Changing a nanobody against a Paraburkholderia DUF971 protein

The target was a DUF971 domain-containing protein from Paraburkholderia, possibly a single domain of it: MNSPRHIEVDQRARTLTLHWPDGATQRIAHRLLRQICPCSECKRHRLEGAEPVVPDDIAVLEIHPAGYGAQLRFSDGHERGIFPWAFLERLQAGDGHIDVRGEPKQ

The starting nanobody, numbered sequentially like the target, was: EVQLVESGGGLVQPGGSLRLSCVGSGRARWYIFVGWYRQAPGQEPEFLARILVDGSTNYADSVKGRFTISRDLAKSTVYLQMDYLKPEDTAVYYCNALLLANFEDAWGQGTQVTVSS

All structures and binding outcomes described here were computed by a model, and none was measured.

The first variant combined R29F in CDR1 with L98F in CDR3. Neither old residue had assignable contacts, because the starting nanobody could not be placed reliably on the target. The pair was predicted to be advantageous and became the baseline. Phe98 lay against the target's Phe87 and Arg90, while Phe29 made no consistent contact. An aromatic ring suits both a neighboring ring and the flat face of arginine, so L98F was the likelier contributor, though it was not tested alone.

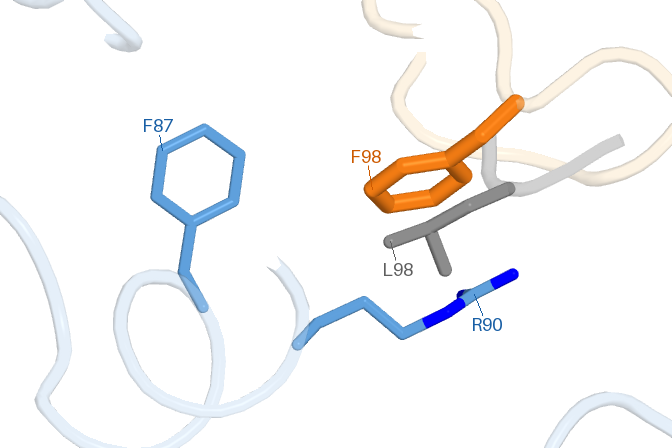
L98F is shown near Phe87 and Arg90, with the old side chain gray, the new one orange and target residues blue. Each close-up shows one of several predicted models, with close polar atoms joined by dashes; the description keeps to bonds found in a majority of the models.

In CDR2, L52D replaced a leucine that only grazed the target's Leu32. Predicted affinity fell sharply, and the binder no longer had a reliable placement. Even at so light a contact, a charge beside a nonpolar side chain may have been costly.

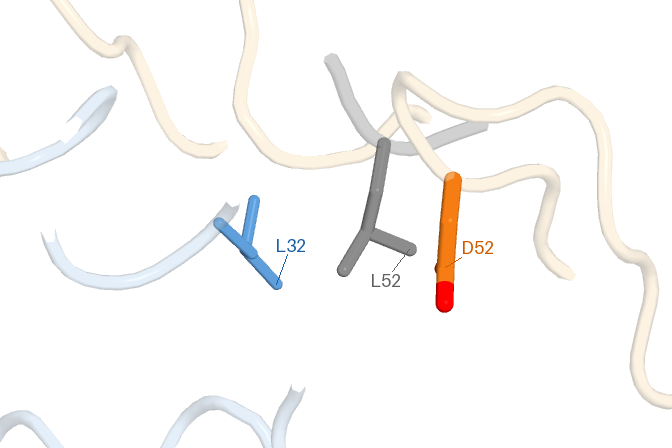
L52D is shown with the target's Leu32.

Next came I32A in CDR1 with V53I in CDR2. The binder's Ile32 rested on the target's Ile36 and Phe87, and Val53 brushed the target's Leu32, Gln35 and Ile36. The result was a large predicted loss, with no dependable pose. Alanine may have left a hollow in the hydrophobic contact, but this variant could not separate the two changes.

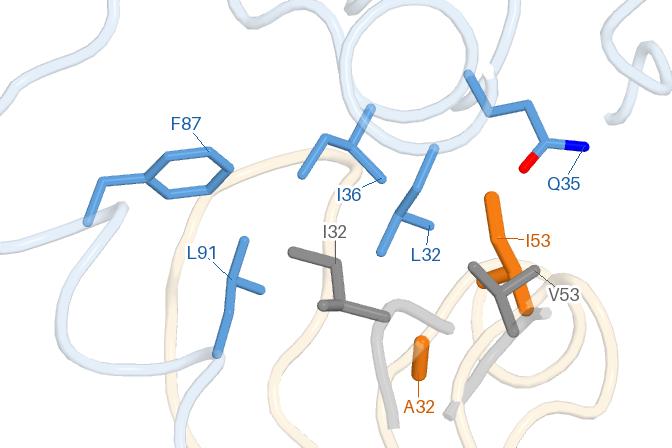
I32A and V53I are shown among the target's Leu32, Gln35, Ile36 and Phe87.

I32F was then combined with F103G and D105L in CDR3. Ile32 sat against the target's Ile36 and Phe87, Phe103 against its Pro38 and Phe87, and Asp105 formed a salt bridge with its Arg90. Together they were predicted to impair binding severely, leaving the pose uncertain. Crowding at 32, a missing ring at 103 or the lost charge pair could each have contributed.

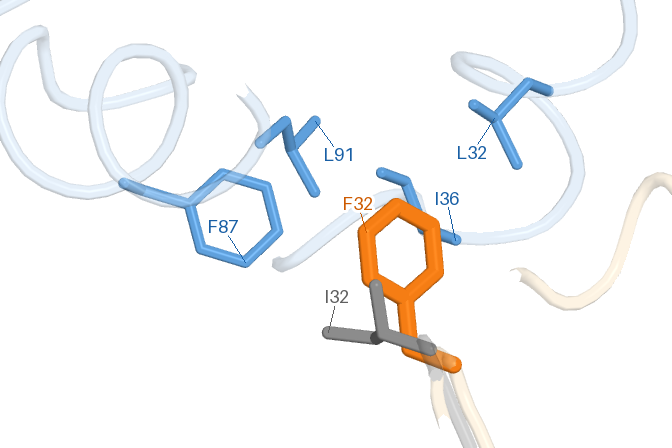
I32F is overlaid on the earlier design's pose, near the target's Ile36 and Phe87.

N58Y changed a CDR2 asparagine that touched the target's Ala93. It was predicted to be tolerated, with no clear difference, and the baseline stayed. Tyr58 leaned on the target's Gln92 instead, and the binder's Arg50 moved its hydrogen bond from the backbone of target Leu91 to that of Arg90. These exchanges apparently balanced out.

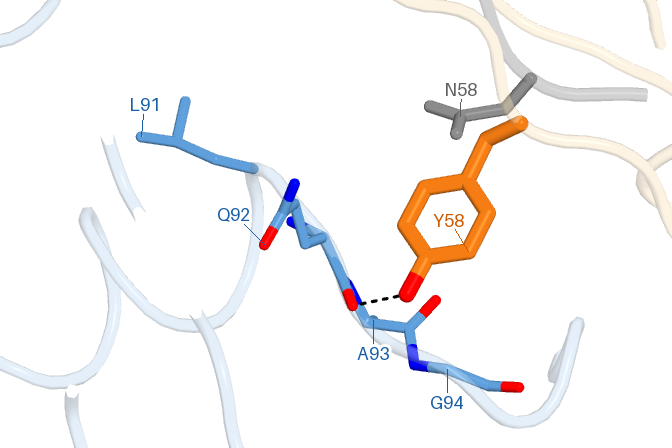
N58Y is shown beside the target loop holding Gln92 and Ala93.

Another variant joined W30F in CDR1 to F98Y and D105Q. Trp30 skimmed the target's Arg46 and Glu51, Phe98 met its Phe87 and Arg90, and Asp105 paired with that same arginine. This set was expected to hurt, and it yielded no trustworthy pose. Neutral glutamine cannot form a salt bridge, and tyrosine adds a hydroxyl that needs a partner, but no single cause was isolated.

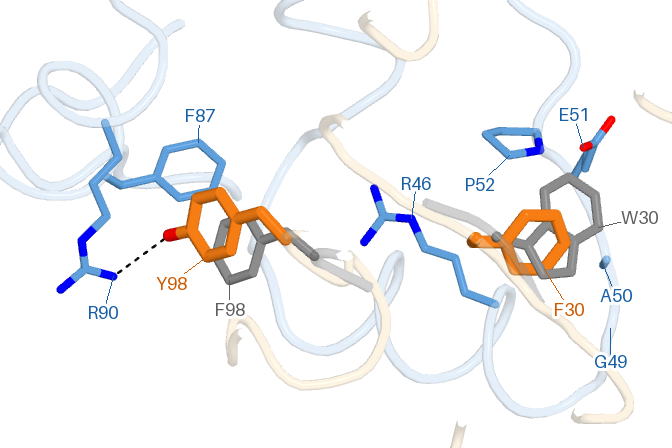
W30F and F98Y are shown with the target's Arg46, Glu51, Phe87 and Arg90.

W30N was tried with A101I and F103E in CDR3. Trp30 had marginal contact with the target's Arg46 and Glu51, Ala101 just reached its Lys43, and Phe103 lay on its Pro38 and Phe87. Predicted affinity rose, and all three changes entered the baseline. Glu103 formed a salt bridge with Lys43 while still touching Phe87, Ile101 packed against the target's Leu47, and Asn30 grazed Arg46. In the framework, the binder's Pro45 and Tyr94 gained contact with target Val100, and its Trp107 with target Ile98, while Tyr94 and Trp107 left target Pro104. The new charge pair and hydrophobic contact were plausible contributors, though neither was isolated.

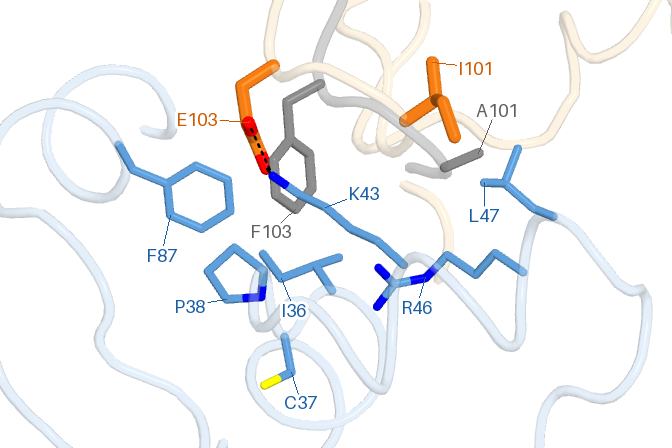
A101I and F103E are shown with the target's Pro38, Lys43, Leu47 and Phe87.

R50W replaced the CDR2 arginine that hydrogen-bonded to the backbone of target Leu91 and lay against Ala93. The change was predicted to be damaging. Trp50 packed on Leu91 without that bond, and the pose shifted. The binder's Phe47 reached target Ala93 and its Leu52 reached Ile36 and Leu91, but its Ile32, Phe33 and Asp54 lost target Ile36, Leu91 and Leu32, respectively. The new packing seemingly did not repay the lost anchor and contacts.

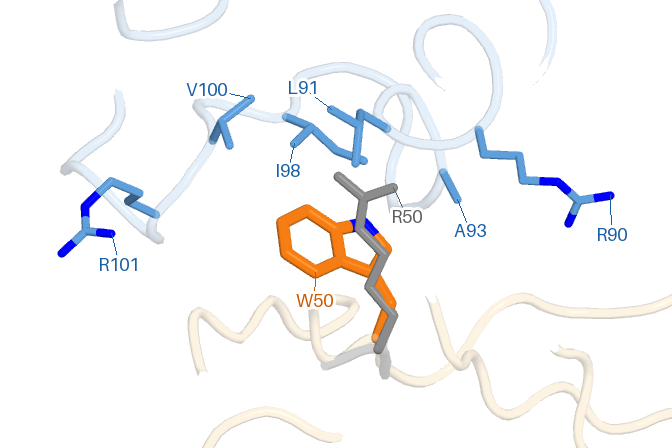
R50W is shown near the target's Arg90, Leu91 and Ala93, with the old binder overlaid on the new pose.

F98D put an aspartate where the binder's ring met the target's Phe87 and Arg90. A large predicted loss followed, and no reliable pose remained. Aspartate could in principle pair with arginine, so the result suggested that this spot needed nonpolar surface more than another charge.

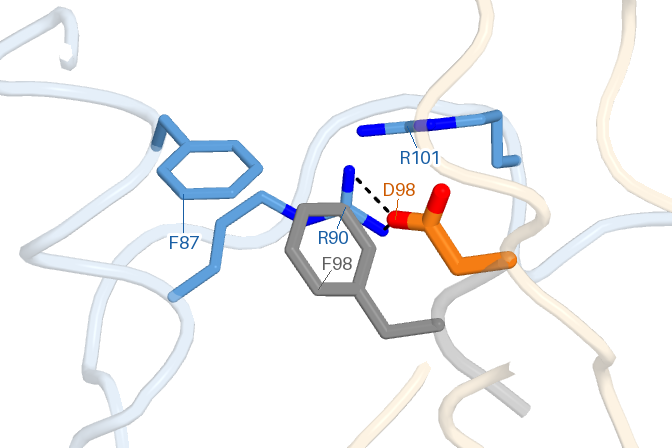
F98D is shown with the target's Phe87 and Arg90.

The binder's Asp54, in CDR2, lay against the target's Leu32 and was changed by D54Y. This was expected to hurt badly, and the model could not settle on a placement. The contacts did not explain why, although the ring may have been too large or the aspartate may have shaped the loop.

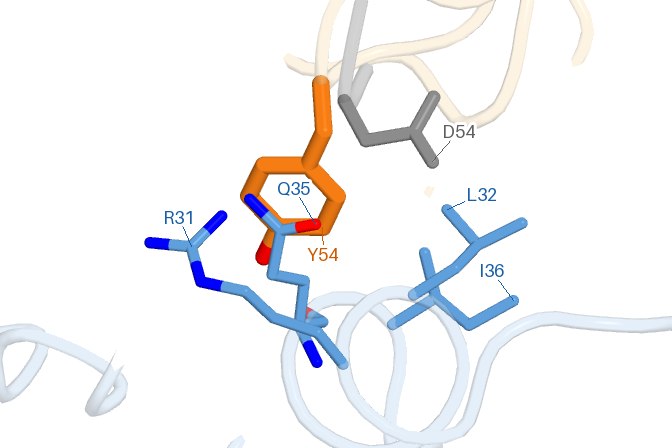
D54Y is overlaid on the earlier design's pose, near the target's Arg31 and Leu32.

In CDR1, F33R exchanged a ring that rested on the target's Arg90 and Leu91. Predicted affinity dropped steeply, with no well-defined pose. A positive charge beside an arginine and a leucine was probably a poor substitute for aromatic packing.

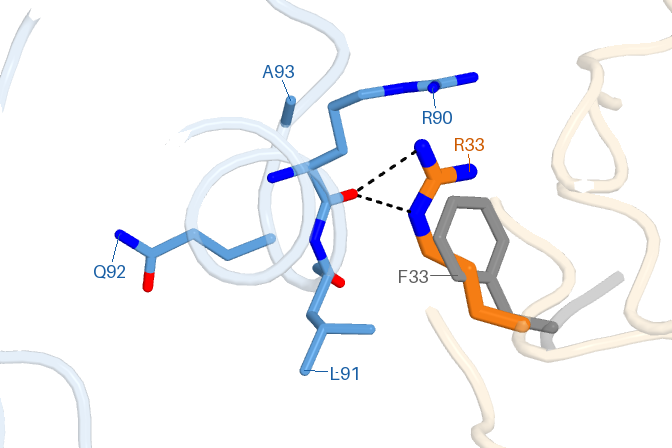
F33R is shown with the target's Arg90 and Leu91.

The I32A and V53I pair returned on the current baseline, where Ile32 still met the target's Ile36 and Phe87, and Val53 brushed its Leu32, Gln35 and Ile36. Once again it was predicted to be very damaging and gave no dependable pose. The changes adopted in the meantime evidently could not compensate.

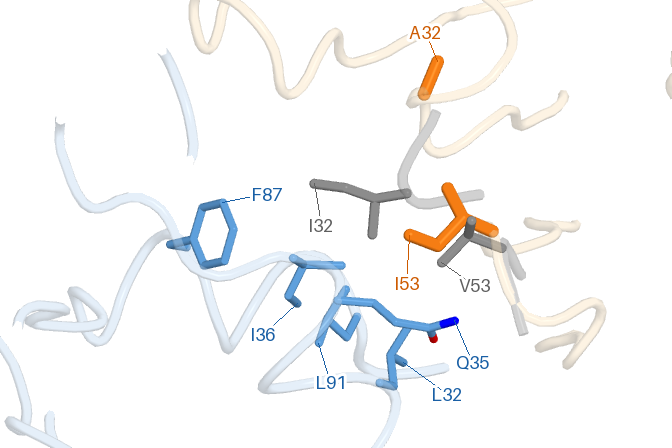
I32A and V53I are shown near the target's Leu32, Gln35, Ile36 and Phe87.

R27V and F33L were made together in CDR1. Arg27 scarcely reached the target's Leu47, whereas Phe33 pressed on its Arg90 and Leu91. The pair was predicted to impair binding greatly, and the placement became uncertain. Taken with F33R, this hinted that position 33 needed a ring and not merely a hydrophobic group, though R27V may have shared the blame.

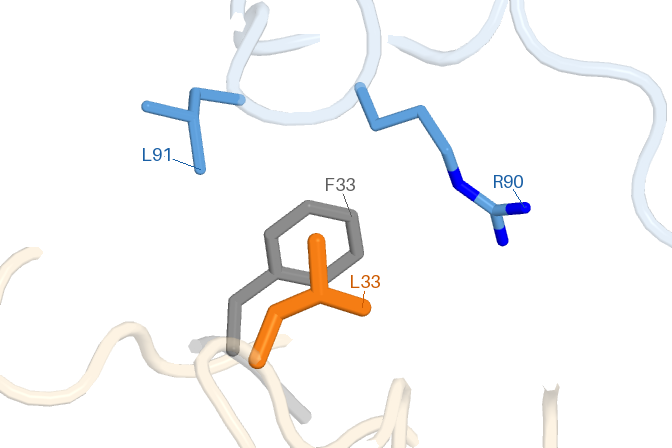
F33L is shown with the target's Arg90 and Leu91.

N58D gave a negative charge to the CDR2 position touching the target's Ala93. It brought a predicted gain and was carried into the baseline. Asp58 kept the contact, and the binder's framework Phe47 now reached Ala93 too. Aspartate is nearly the same shape as asparagine and may have subtly improved the seating, but the contacts showed no role for its charge.

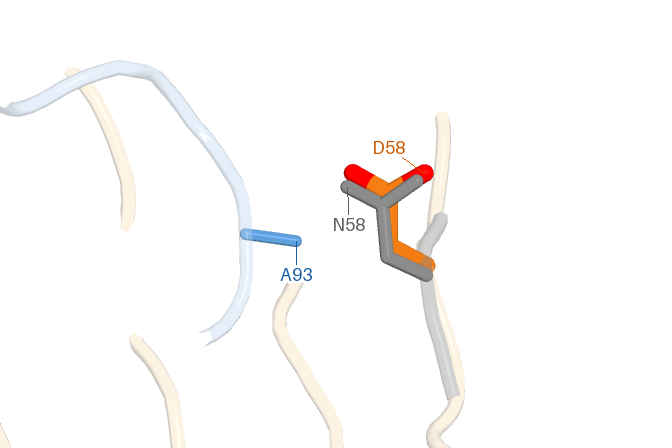
N58D is shown with the target's Ala93.

L52Y enlarged the binder leucine that lightly touched the target's Leu32. Predicted affinity fell a long way, and no convincing pose was found. Since aspartate had also fared badly here, leucine's moderate size and nonpolar character may have supported the loop in a way its slight target contact did not reveal.

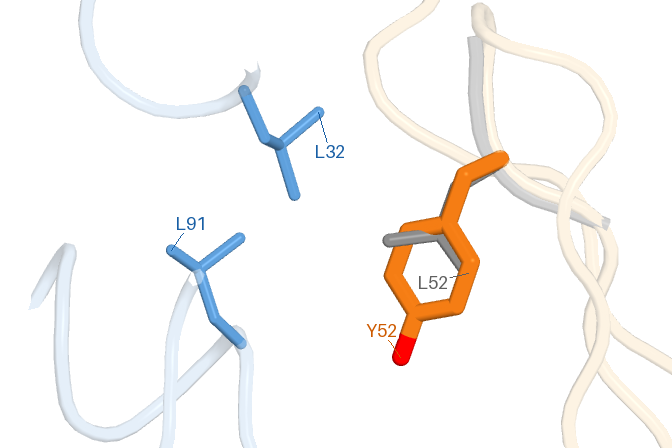
L52Y is overlaid on the earlier design's pose, near the target's Leu32 and Leu91.

V53I was then made alone, at a valine that now grazed the target's Leu32 and Ile36. It was predicted to improve binding and joined the baseline. Ile53 lightly touched both residues as well as Gln35, so its extra carbon may have filled a little space. This pointed to I32A as the likely cause of the earlier paired losses, although the baseline had changed since then.

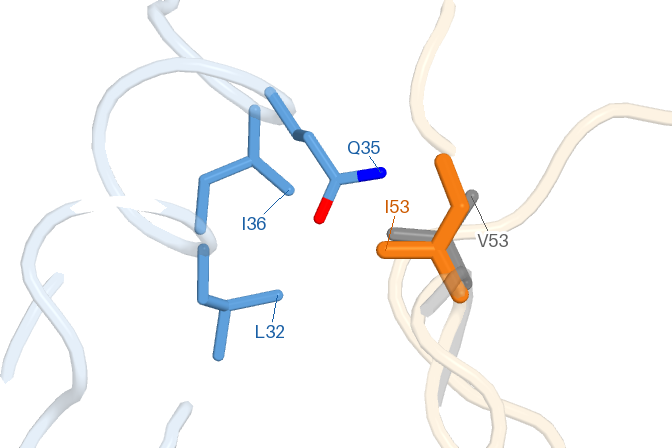
V53I is shown with the target's Leu32, Gln35 and Ile36.

In CDR3, L100E replaced a leucine lying against the target's Ile36 and Arg46. The change was predicted to be severely damaging, leaving no reliable placement. As at position 98, a nearby arginine did not make an acid welcome, probably because the hydrophobic packing mattered more.

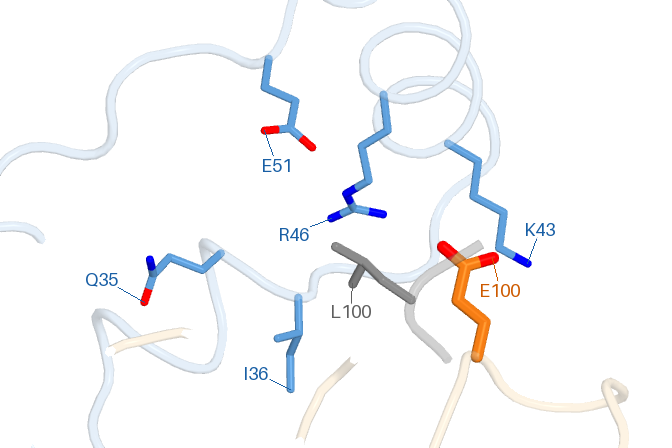
L100E is overlaid on the earlier design's pose, near the target's Ile36 and Arg46.

The best design carried R29F, W30N, V53I, N58D, L98F, A101I and F103E. It was predicted to bind far better than the start, with moderate confidence in its interface.

Its sequence was: EVQLVESGGGLVQPGGSLRLSCVGSGRAFNYIFVGWYRQAPGQEPEFLARILIDGSTDYADSVKGRFTISRDLAKSTVYLQMDYLKPEDTAVYYCNAFLLINEEDAWGQGTQVTVSS

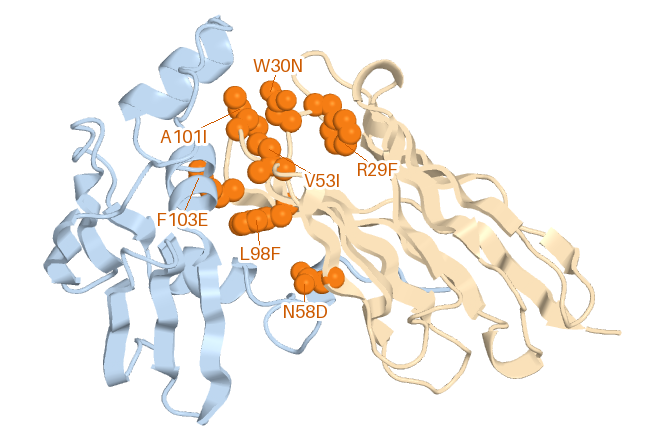
The final complex is shown with the target pale blue, the binder pale orange and the side chains that differ from the start as orange spheres.

The predictions favored nonpolar cover for the target's helices. The binder's Ile32 and Leu100 met target Ile36, with Ile32 also reaching Phe87, and its Ile101 met target Leu47. Aromatic rings suited binder positions 33 and 98, against target Arg90 with Leu91 and Phe87, respectively. Near target Leu32, the preferred binder residues were Leu52, Ile53 and Asp54.

Polar contacts completed the modelled interface. The binder's Glu103 paired with target Lys43, its Asp105 and Asn96 engaged Arg90, its Arg50 bonded to the Leu91 backbone, and its Asp58 sat by Ala93. From the framework, Phe47 touched target Gly94 and Trp107 touched target Ile98.

The predictions argued against charges at binder positions 33, 52, 98 and 100, even where an opposite charge lay nearby, and against bulky rings at 50, 52 and 54. Less directly, since these changes never came alone, they also discouraged resizing Ile32, giving Phe33 a leucine in place of its ring, or neutralizing Asp105.